# Mutations in a minibinder designed against Clostridium perfringens ThsB

The starting design was a 68-residue minibinder for which the model found no reliable position on its target, the Thoeris protein ThsB TIR-like domain-containing protein of Clostridium perfringens. All structures and binding outcomes described here were computed rather than measured.

Target sequence: MNIFISYKHLEYDVYYVDDISKGLPKVIDYVIWIENKFKNRINYVYKGEQKNEDLSNKNYIYIWEKLKYKIYNTSLTIILISPNMKELYRCERDQWIPWEILYSLKKPLKNGMEINSNAILAIILPNKKNNYDYFSHNKLFRILSKNIKSGYVPMVNWDEFKYNCDYYINKAFKTQKEISNILISTNI

Starting binder sequence: MFRRYRSPAFLKFFRELFLIFDSGLSDDEVVRALKDLLRRYADNPDFRRFLEQFFSEEEVEEILAQAR

Each variant was made from the baseline, the best design up to that point, and compared with it. All mutations were in the binder.

## F2W, R3N and V31A

F2W and R3N altered the N-terminal loop, and V31A altered helix 2, where no contacts could yet be assigned. With these mutations, the binder ended up with far better predicted binding and became the baseline.

Trp2 lay against the target's Phe4 and Ile71, while Ala31 grazed its Tyr60 and Ile61. Asn3 touched target Phe4 and formed hydrogen bonds to the Ile5 backbone and, through its own backbone, to His9. The loop may have supplied an anchor, although no mutation was isolated.

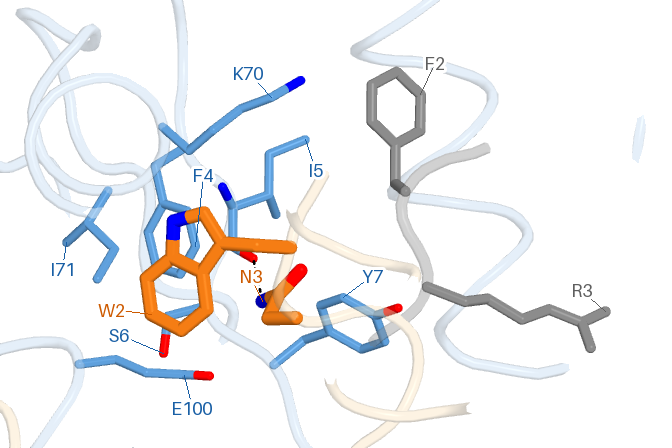
R3N and F2W are shown near target Phe4, Ile5 and Ile71, with the old binder laid onto the new pose, old side chains in gray, new ones in orange and target residues in blue. In every panel, a dashed line is a polar contact in that particular model; some don't hold up in repeat predictions, and the text doesn't count them.

## I20V, A31G and Q66E

Ile20, in helix 1, rested on the target's Trp64. Ala31 and the helix 4 residue Gln66 both brushed target Tyr60 and its neighbours. The complex bearing I20V, A31G and Q66E was predicted to be looser than the baseline's.

Glu66 gained a backbone hydrogen bond to Tyr60, but Val20 lost Trp64 and Gly31 lost Ile61. Trimming nonpolar side chains may have cost packing, and glycine tends to destabilize helices.

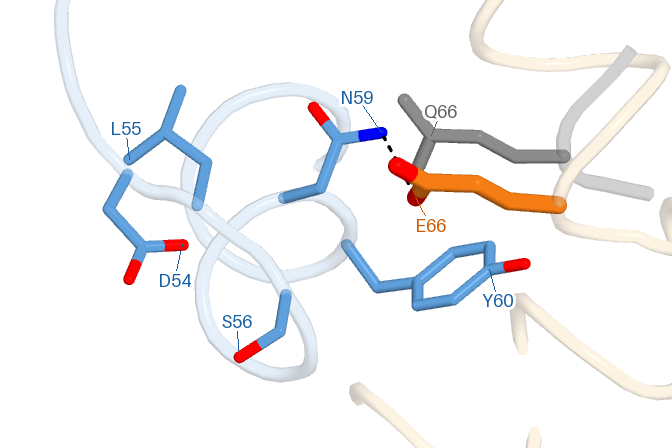
Q66E is shown with target Leu55, Asn59 and Tyr60.

## N3E

Asn3 linked the binder's loop to the target's Phe4, Ile5 and His9. The N3E variant's modelled binding fell far below the baseline's.

Glu3 still touched Phe4, but both hydrogen bonds disappeared. Unlike an amide, a carboxylate cannot donate a hydrogen bond, and its charge may have been unwelcome near target Glu100.

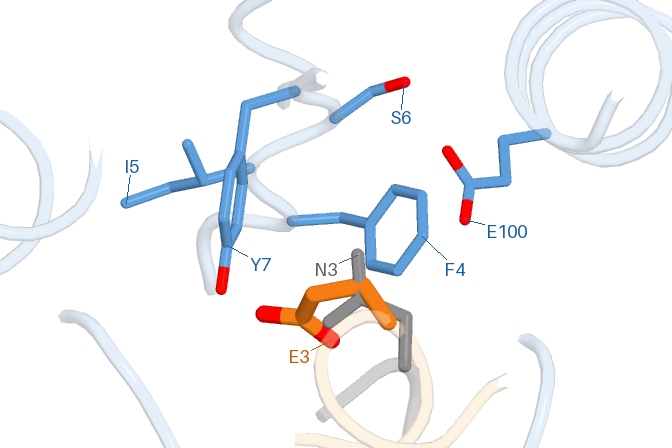
N3E is shown with target Phe4, Ile5 and Glu100.

## E59L

Glu59, in helix 4, made a hydrogen bond to the target's Tyr62 and a salt bridge to its Lys66. The E59L mutation compromised predicted affinity.

Leu59 settled against target Leu55 but could make neither polar interaction, and helix 1 lost contacts with target Tyr103. The new nonpolar contact apparently did not repay these losses.

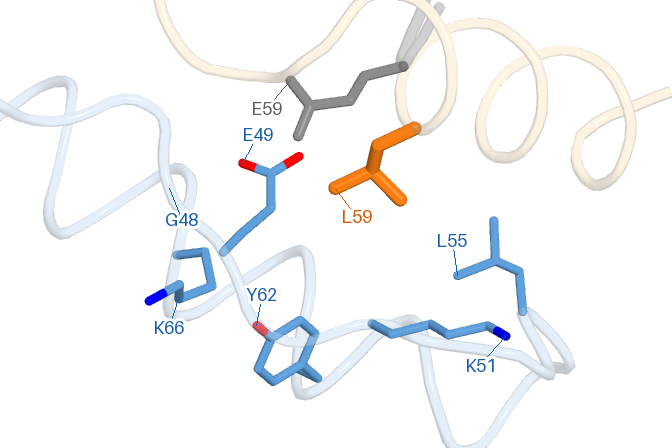
E59L is shown with target Leu55, Tyr62 and Lys66.

## V30A

Val30, in helix 2, lay on the target's Trp64. With V30A, computed binding improved, and this variant became the baseline.

Ala30 kept that contact, and the adjacent Ala31 packed against target Ile61. Alanine suits a helix better than branched valine does, and its smaller size may have let helix 2 sit more comfortably.

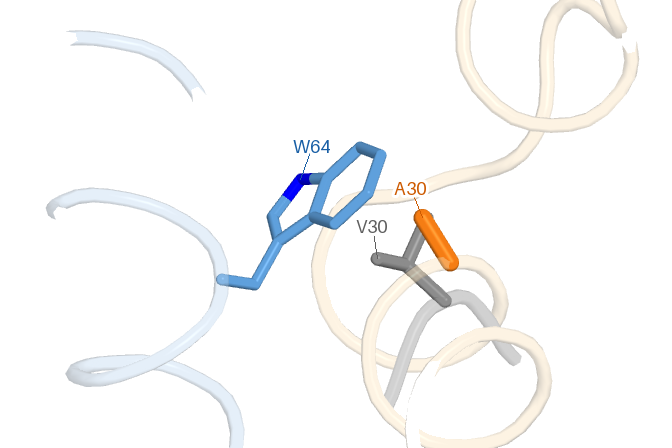
V30A is shown with target Trp64.

## I20M

Ile20 also bore on the target's Trp64. According to the model, I20M probably left affinity about the same, and it was not adopted.

Met20 maintained the contact, while binder Phe21 exchanged target Ile71 and Tyr103 for Leu67. A flexible nonpolar chain of similar size seemed an adequate substitute.

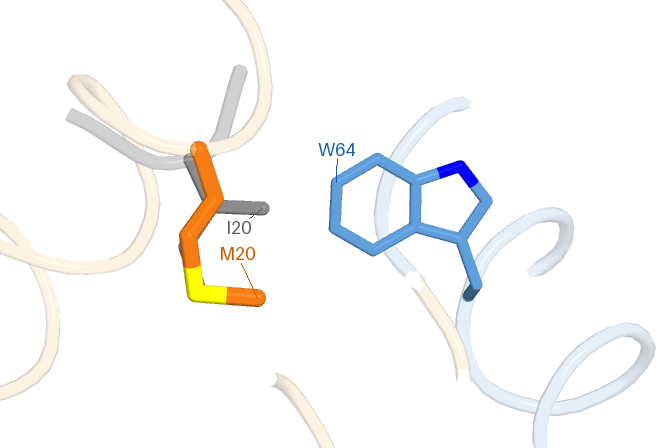
I20M is shown with target Trp64.

## I20M, A42P and R49E

I20M, at the contact with target Trp64, was joined by A42P in helix 2 and R49E in helix 3, where neither original residue consistently touched the target. The binder ended up with far worse predicted binding.

Met20 still reached Trp64, and Pro42 and Glu49 made no lasting contacts. Since I20M alone was neutral, the added mutations were implicated, perhaps because proline or the charge reversal disturbed the binder's fold.

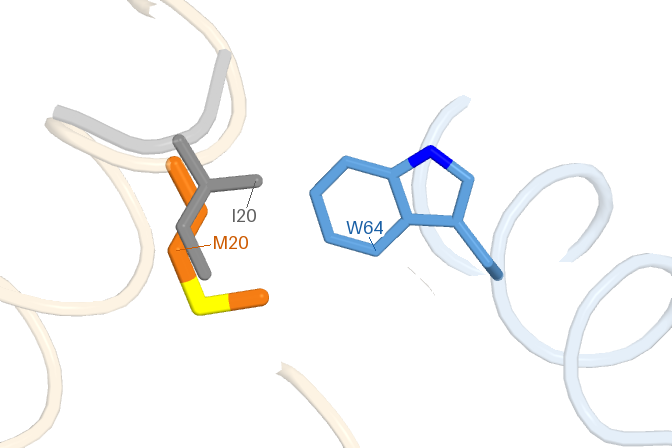
I20M is shown beside target Trp64.

## A31N, L34Y and Q66M

In helix 2, Ala31 met the target's Tyr60 and Ile61, and Leu34 its Tyr60, Trp64 and Leu67. Gln66 touched Tyr60 and hydrogen-bonded to the target's Leu55 backbone. The complex bearing A31N, L34Y and Q66M was expected to be far looser than the baseline's.

No dependable placement emerged. Larger, more polar residues may have crowded the nonpolar face of helix 2, but the individual effects were unresolved.

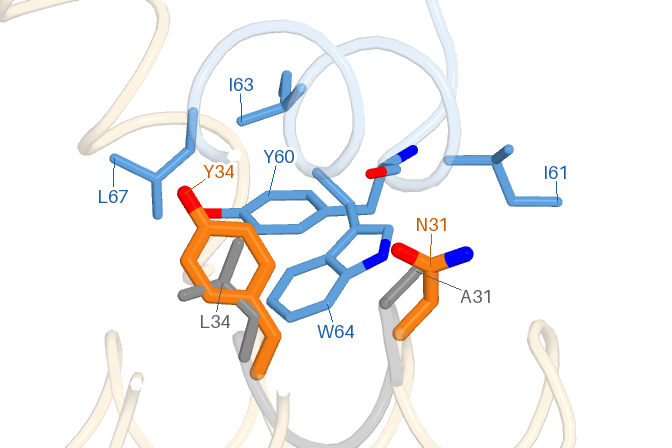
L34Y and A31N are shown near target Tyr60, Ile61, Trp64 and Leu67, with the variant laid onto the earlier design's pose.

## F10H, D27R and R39K

Phe10, in helix 1, only skimmed the target's Trp96. Asp27, in helix 2, touched target Trp64 and paired with Lys68, but lay close to the like-charged Glu65. Arg39 had no stable contact. The F10H, D27R and R39K variant outperformed the baseline in predicted binding and replaced it.

His10 packed on Trp96, Arg27 lay along target Ile61 and Glu65, and Lys39 remained unengaged. Relief of charge repulsion and a closer ring contact were both plausible contributors, though neither was tested alone.

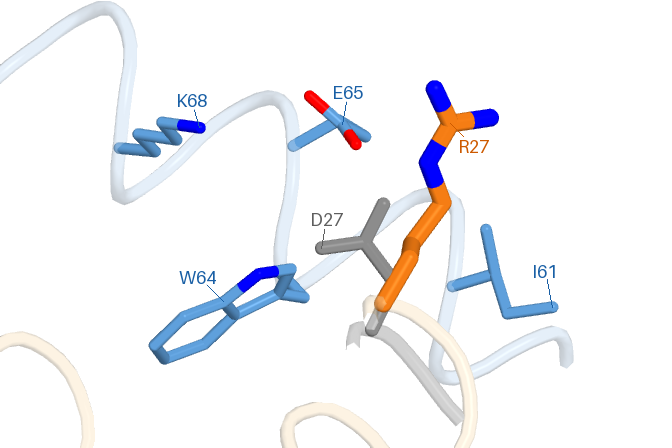
D27R is shown with target Ile61, Trp64, Glu65 and Lys68.

## R15Y, A30M and F55Y

Arg15, in helix 1, paired with the target's Asp94 and leaned on its Trp99. Ala30 met target Trp64, and the loop residue Phe55 nestled against target Ile63, Lys66 and Leu67. Together, R15Y, A30M and F55Y severely compromised modelled affinity.

The model could no longer place the binder with confidence. A forfeited salt bridge, added bulk at position 30 or a hydroxyl in a largely nonpolar site could each have contributed.

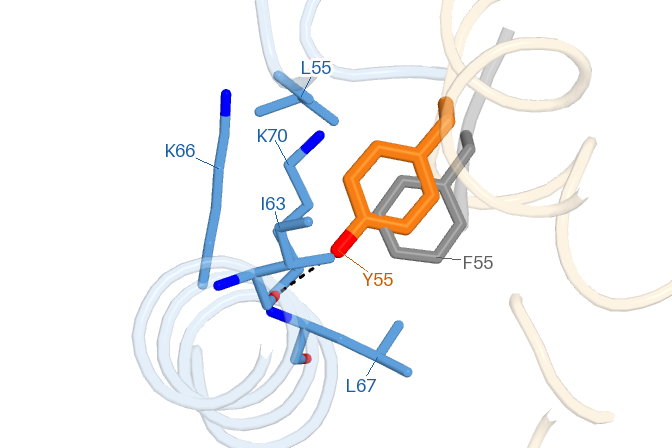
F55Y is shown with target Ile63, Lys66 and Leu67.

## R15Y, D22V and L34I

Arg15 and Asp22, both in helix 1, formed salt bridges with the target's Asp94 and Lys106, respectively. Leu34 contacted target Ile63, Trp64 and Leu67. With R15Y, D22V and L34I, predicted binding weakened sharply.

Tyr15 still touched target Trp99 and Val22 touched Lys106, but neither carried a charge. Ile34 retained only Trp64. Both electrostatics and packing probably suffered.

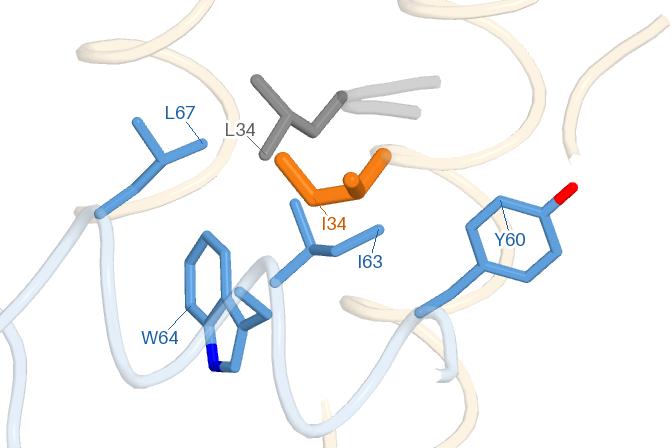
L34I is shown with target Ile63, Trp64 and Leu67.

## L11E, I20T and E59L

Leu11, in helix 1, sat among the target's Asp94, Gln95, Trp96 and Trp99. Ile20 touched target Trp64, and Glu59 engaged Leu55, Tyr62 and Lys66. In the model, L11E, I20T and E59L greatly lowered affinity.

The binding position became uncertain. E59L had already been unfavorable alone, and the other mutations presumably added to the cost by putting polar groups against tryptophans.

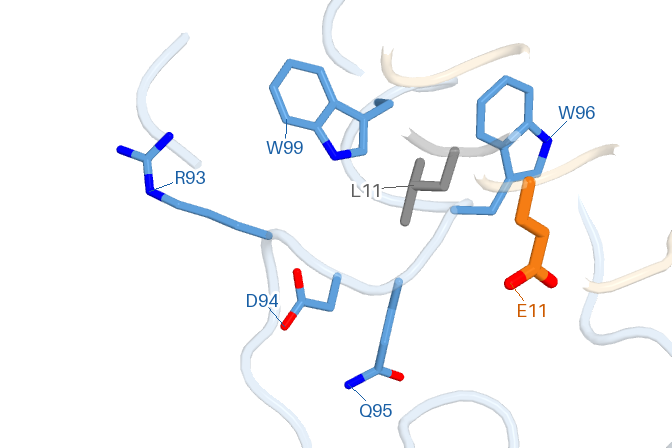
L11E is shown with target Asp94, Gln95, Trp96 and Trp99.

## R6V, L34Y and E58R

The loop residue Arg6 hydrogen-bonded to the target's His9 and Tyr7 backbone, lay on Trp96 and paired with Glu100. Leu34 faced target Ile63, Trp64 and Leu67, while Glu58 in helix 4 scarcely reached Asn52. With R6V, L34Y and E58R, the binder ended up far worse in computed binding.

No reliable arrangement was found. Valine could not reproduce arginine's polar network, although Tyr34, shared with an earlier poorly placed variant, was also suspect.

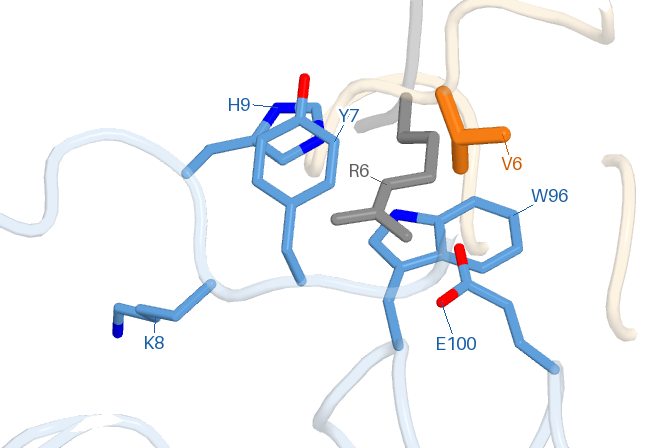
R6V is shown with target Tyr7, His9, Trp96 and Glu100.

## F14Y, F18M and Q66M

Phe14 and Phe18, in helix 1, both pressed on the target's Trp99 and Tyr103, with Phe14 also reaching Trp96 and Phe18 reaching Leu102 and Lys106. Gln66 touched target Lys58. The complex bearing F14Y, F18M and Q66M was predicted to be much looser than the baseline's.

Tyr14 gained target Ile71 but lost Trp99, Met18 kept only Tyr103, and both lost their backbone hydrogen bonds to Tyr103. Met66's new contacts around target Tyr60 apparently could not offset the disrupted aromatic cluster.

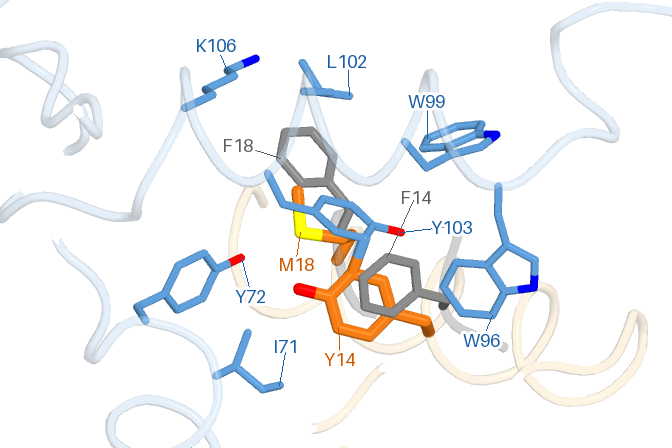
F14Y and F18M are shown with target Trp96, Trp99, Leu102 and Tyr103.

## N3H, D22P and L34V

Asn3 touched the target's Phe4 and hydrogen-bonded to Ile5, His9 and Glu100. Asp22 paired with target Lys106, and Leu34 met Ile63, Trp64 and Leu67. The N3H, D22P and L34V variant's expected binding greatly underperformed the baseline's.

His3 kept the Ile5 bond and added one to target Glu35, but lost those to His9 and Glu100. Pro22 gave up the salt bridge and may have distorted helix 1, while Val34 exchanged Leu67 for target Tyr60. Any of these could have been responsible.

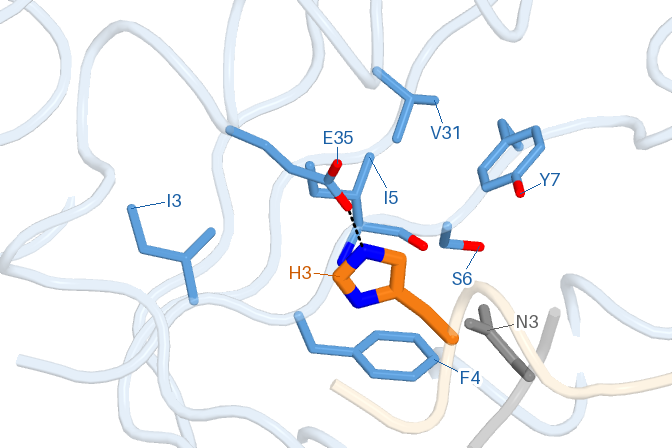
N3H is shown with target Phe4, Ile5 and Glu35.

## R4F, F18M and R27D

Arg4, in the N-terminal loop, touched the target's Ile28 and paired with its Glu35. Phe18 spanned target Trp99, Leu102, Tyr103 and Lys106, and Arg27 met Ile61 and Glu65. R4F, F18M and R27D heavily compromised predicted affinity.

The binder's new Phe4 lay instead against the target's Phe4 and Tyr103, Met18 touched only Tyr72 and Tyr103, and Asp27 again approached Glu65. Poorer charge matching and the loss of the ring at position 18 were likely costs.

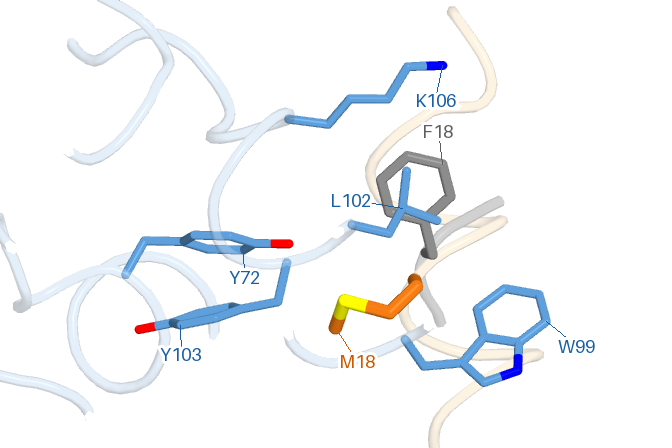
F18M is shown with target Tyr72, Trp99, Leu102 and Tyr103.

## L11E, R27E and E59Q

Leu11 lay between the target's Asp94 and its Trp96 and Trp99, Arg27 adjoined its Glu65, and Glu59 bonded to its Tyr62 and Lys66. With L11E, R27E and E59Q, modelled binding weakened drastically.

The binder had no well-defined position. Glu11 and Glu27 would each have faced an acidic target residue, and Gln59 could not form a salt bridge, so unfavorable electrostatics offered a reasonable explanation.

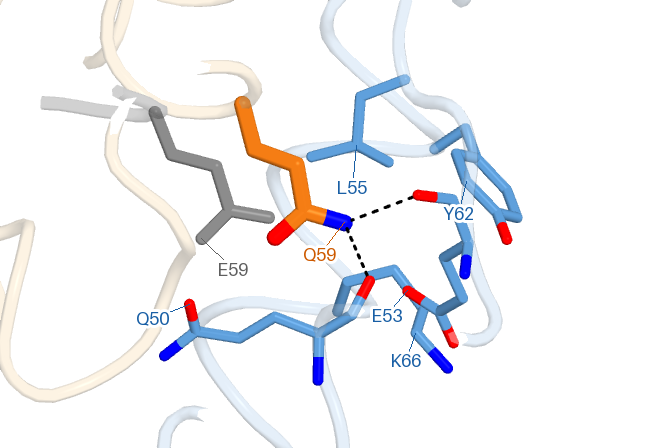
E59Q is shown with target Leu55, Tyr62 and Lys66.

## The final design

The best design carried F2W, R3N, F10H, D27R, V30A, V31A and R39K. It had a confidently modelled interface and was predicted to bind far better than the starting design.

Final binder sequence: MWNRYRSPAHLKFFRELFLIFDSGLSRDEAARALKDLLKRYADNPDFRRFLEQFFSEEEVEEILAQAR

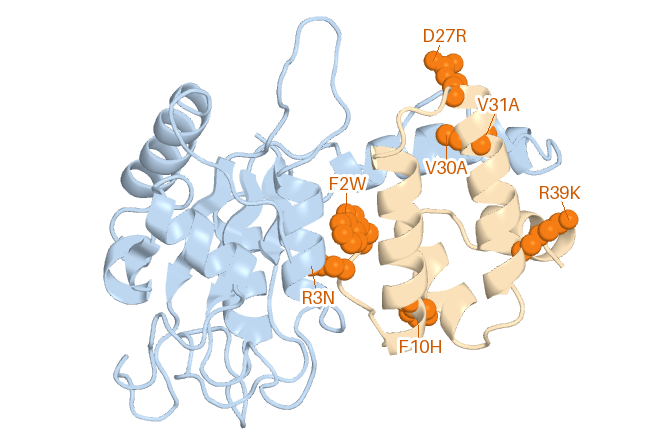
The whole final complex is shown with the target in pale blue, the binder in pale orange and the side chains that differ from the start as orange spheres.

## What the predictions favored

The predictions favored a nonpolar core on the binder: Leu11, Phe14 and Phe18 against the target's Trp96, Trp99 and Tyr103, Phe21 reaching from Tyr103 to Trp64, and Leu34 and Phe55 against its Ile63 and Leu67. Near the target's Tyr60, Ile61 and Trp64, they favored small alanines at binder positions 30 and 31, and isoleucine or methionine at 20.

Around this core, they favored Trp2 and a hydrogen-bonding Asn3 at the target's Phe4 and Ile5, together with complementary charges. Binder Arg4, Arg6, Arg15 and Arg27 faced target Glu35, Glu100, Asp94 and Glu65, respectively, while binder Asp22 and Glu59 faced target Lys106 and Lys66.

Single mutations argued against glutamate at binder position 3 and leucine at 59. Combined mutations suggested, less certainly, avoiding acids at 11 and 27, prolines in helices, broken salt bridges, and replacements for Phe14, Phe18 or Leu34.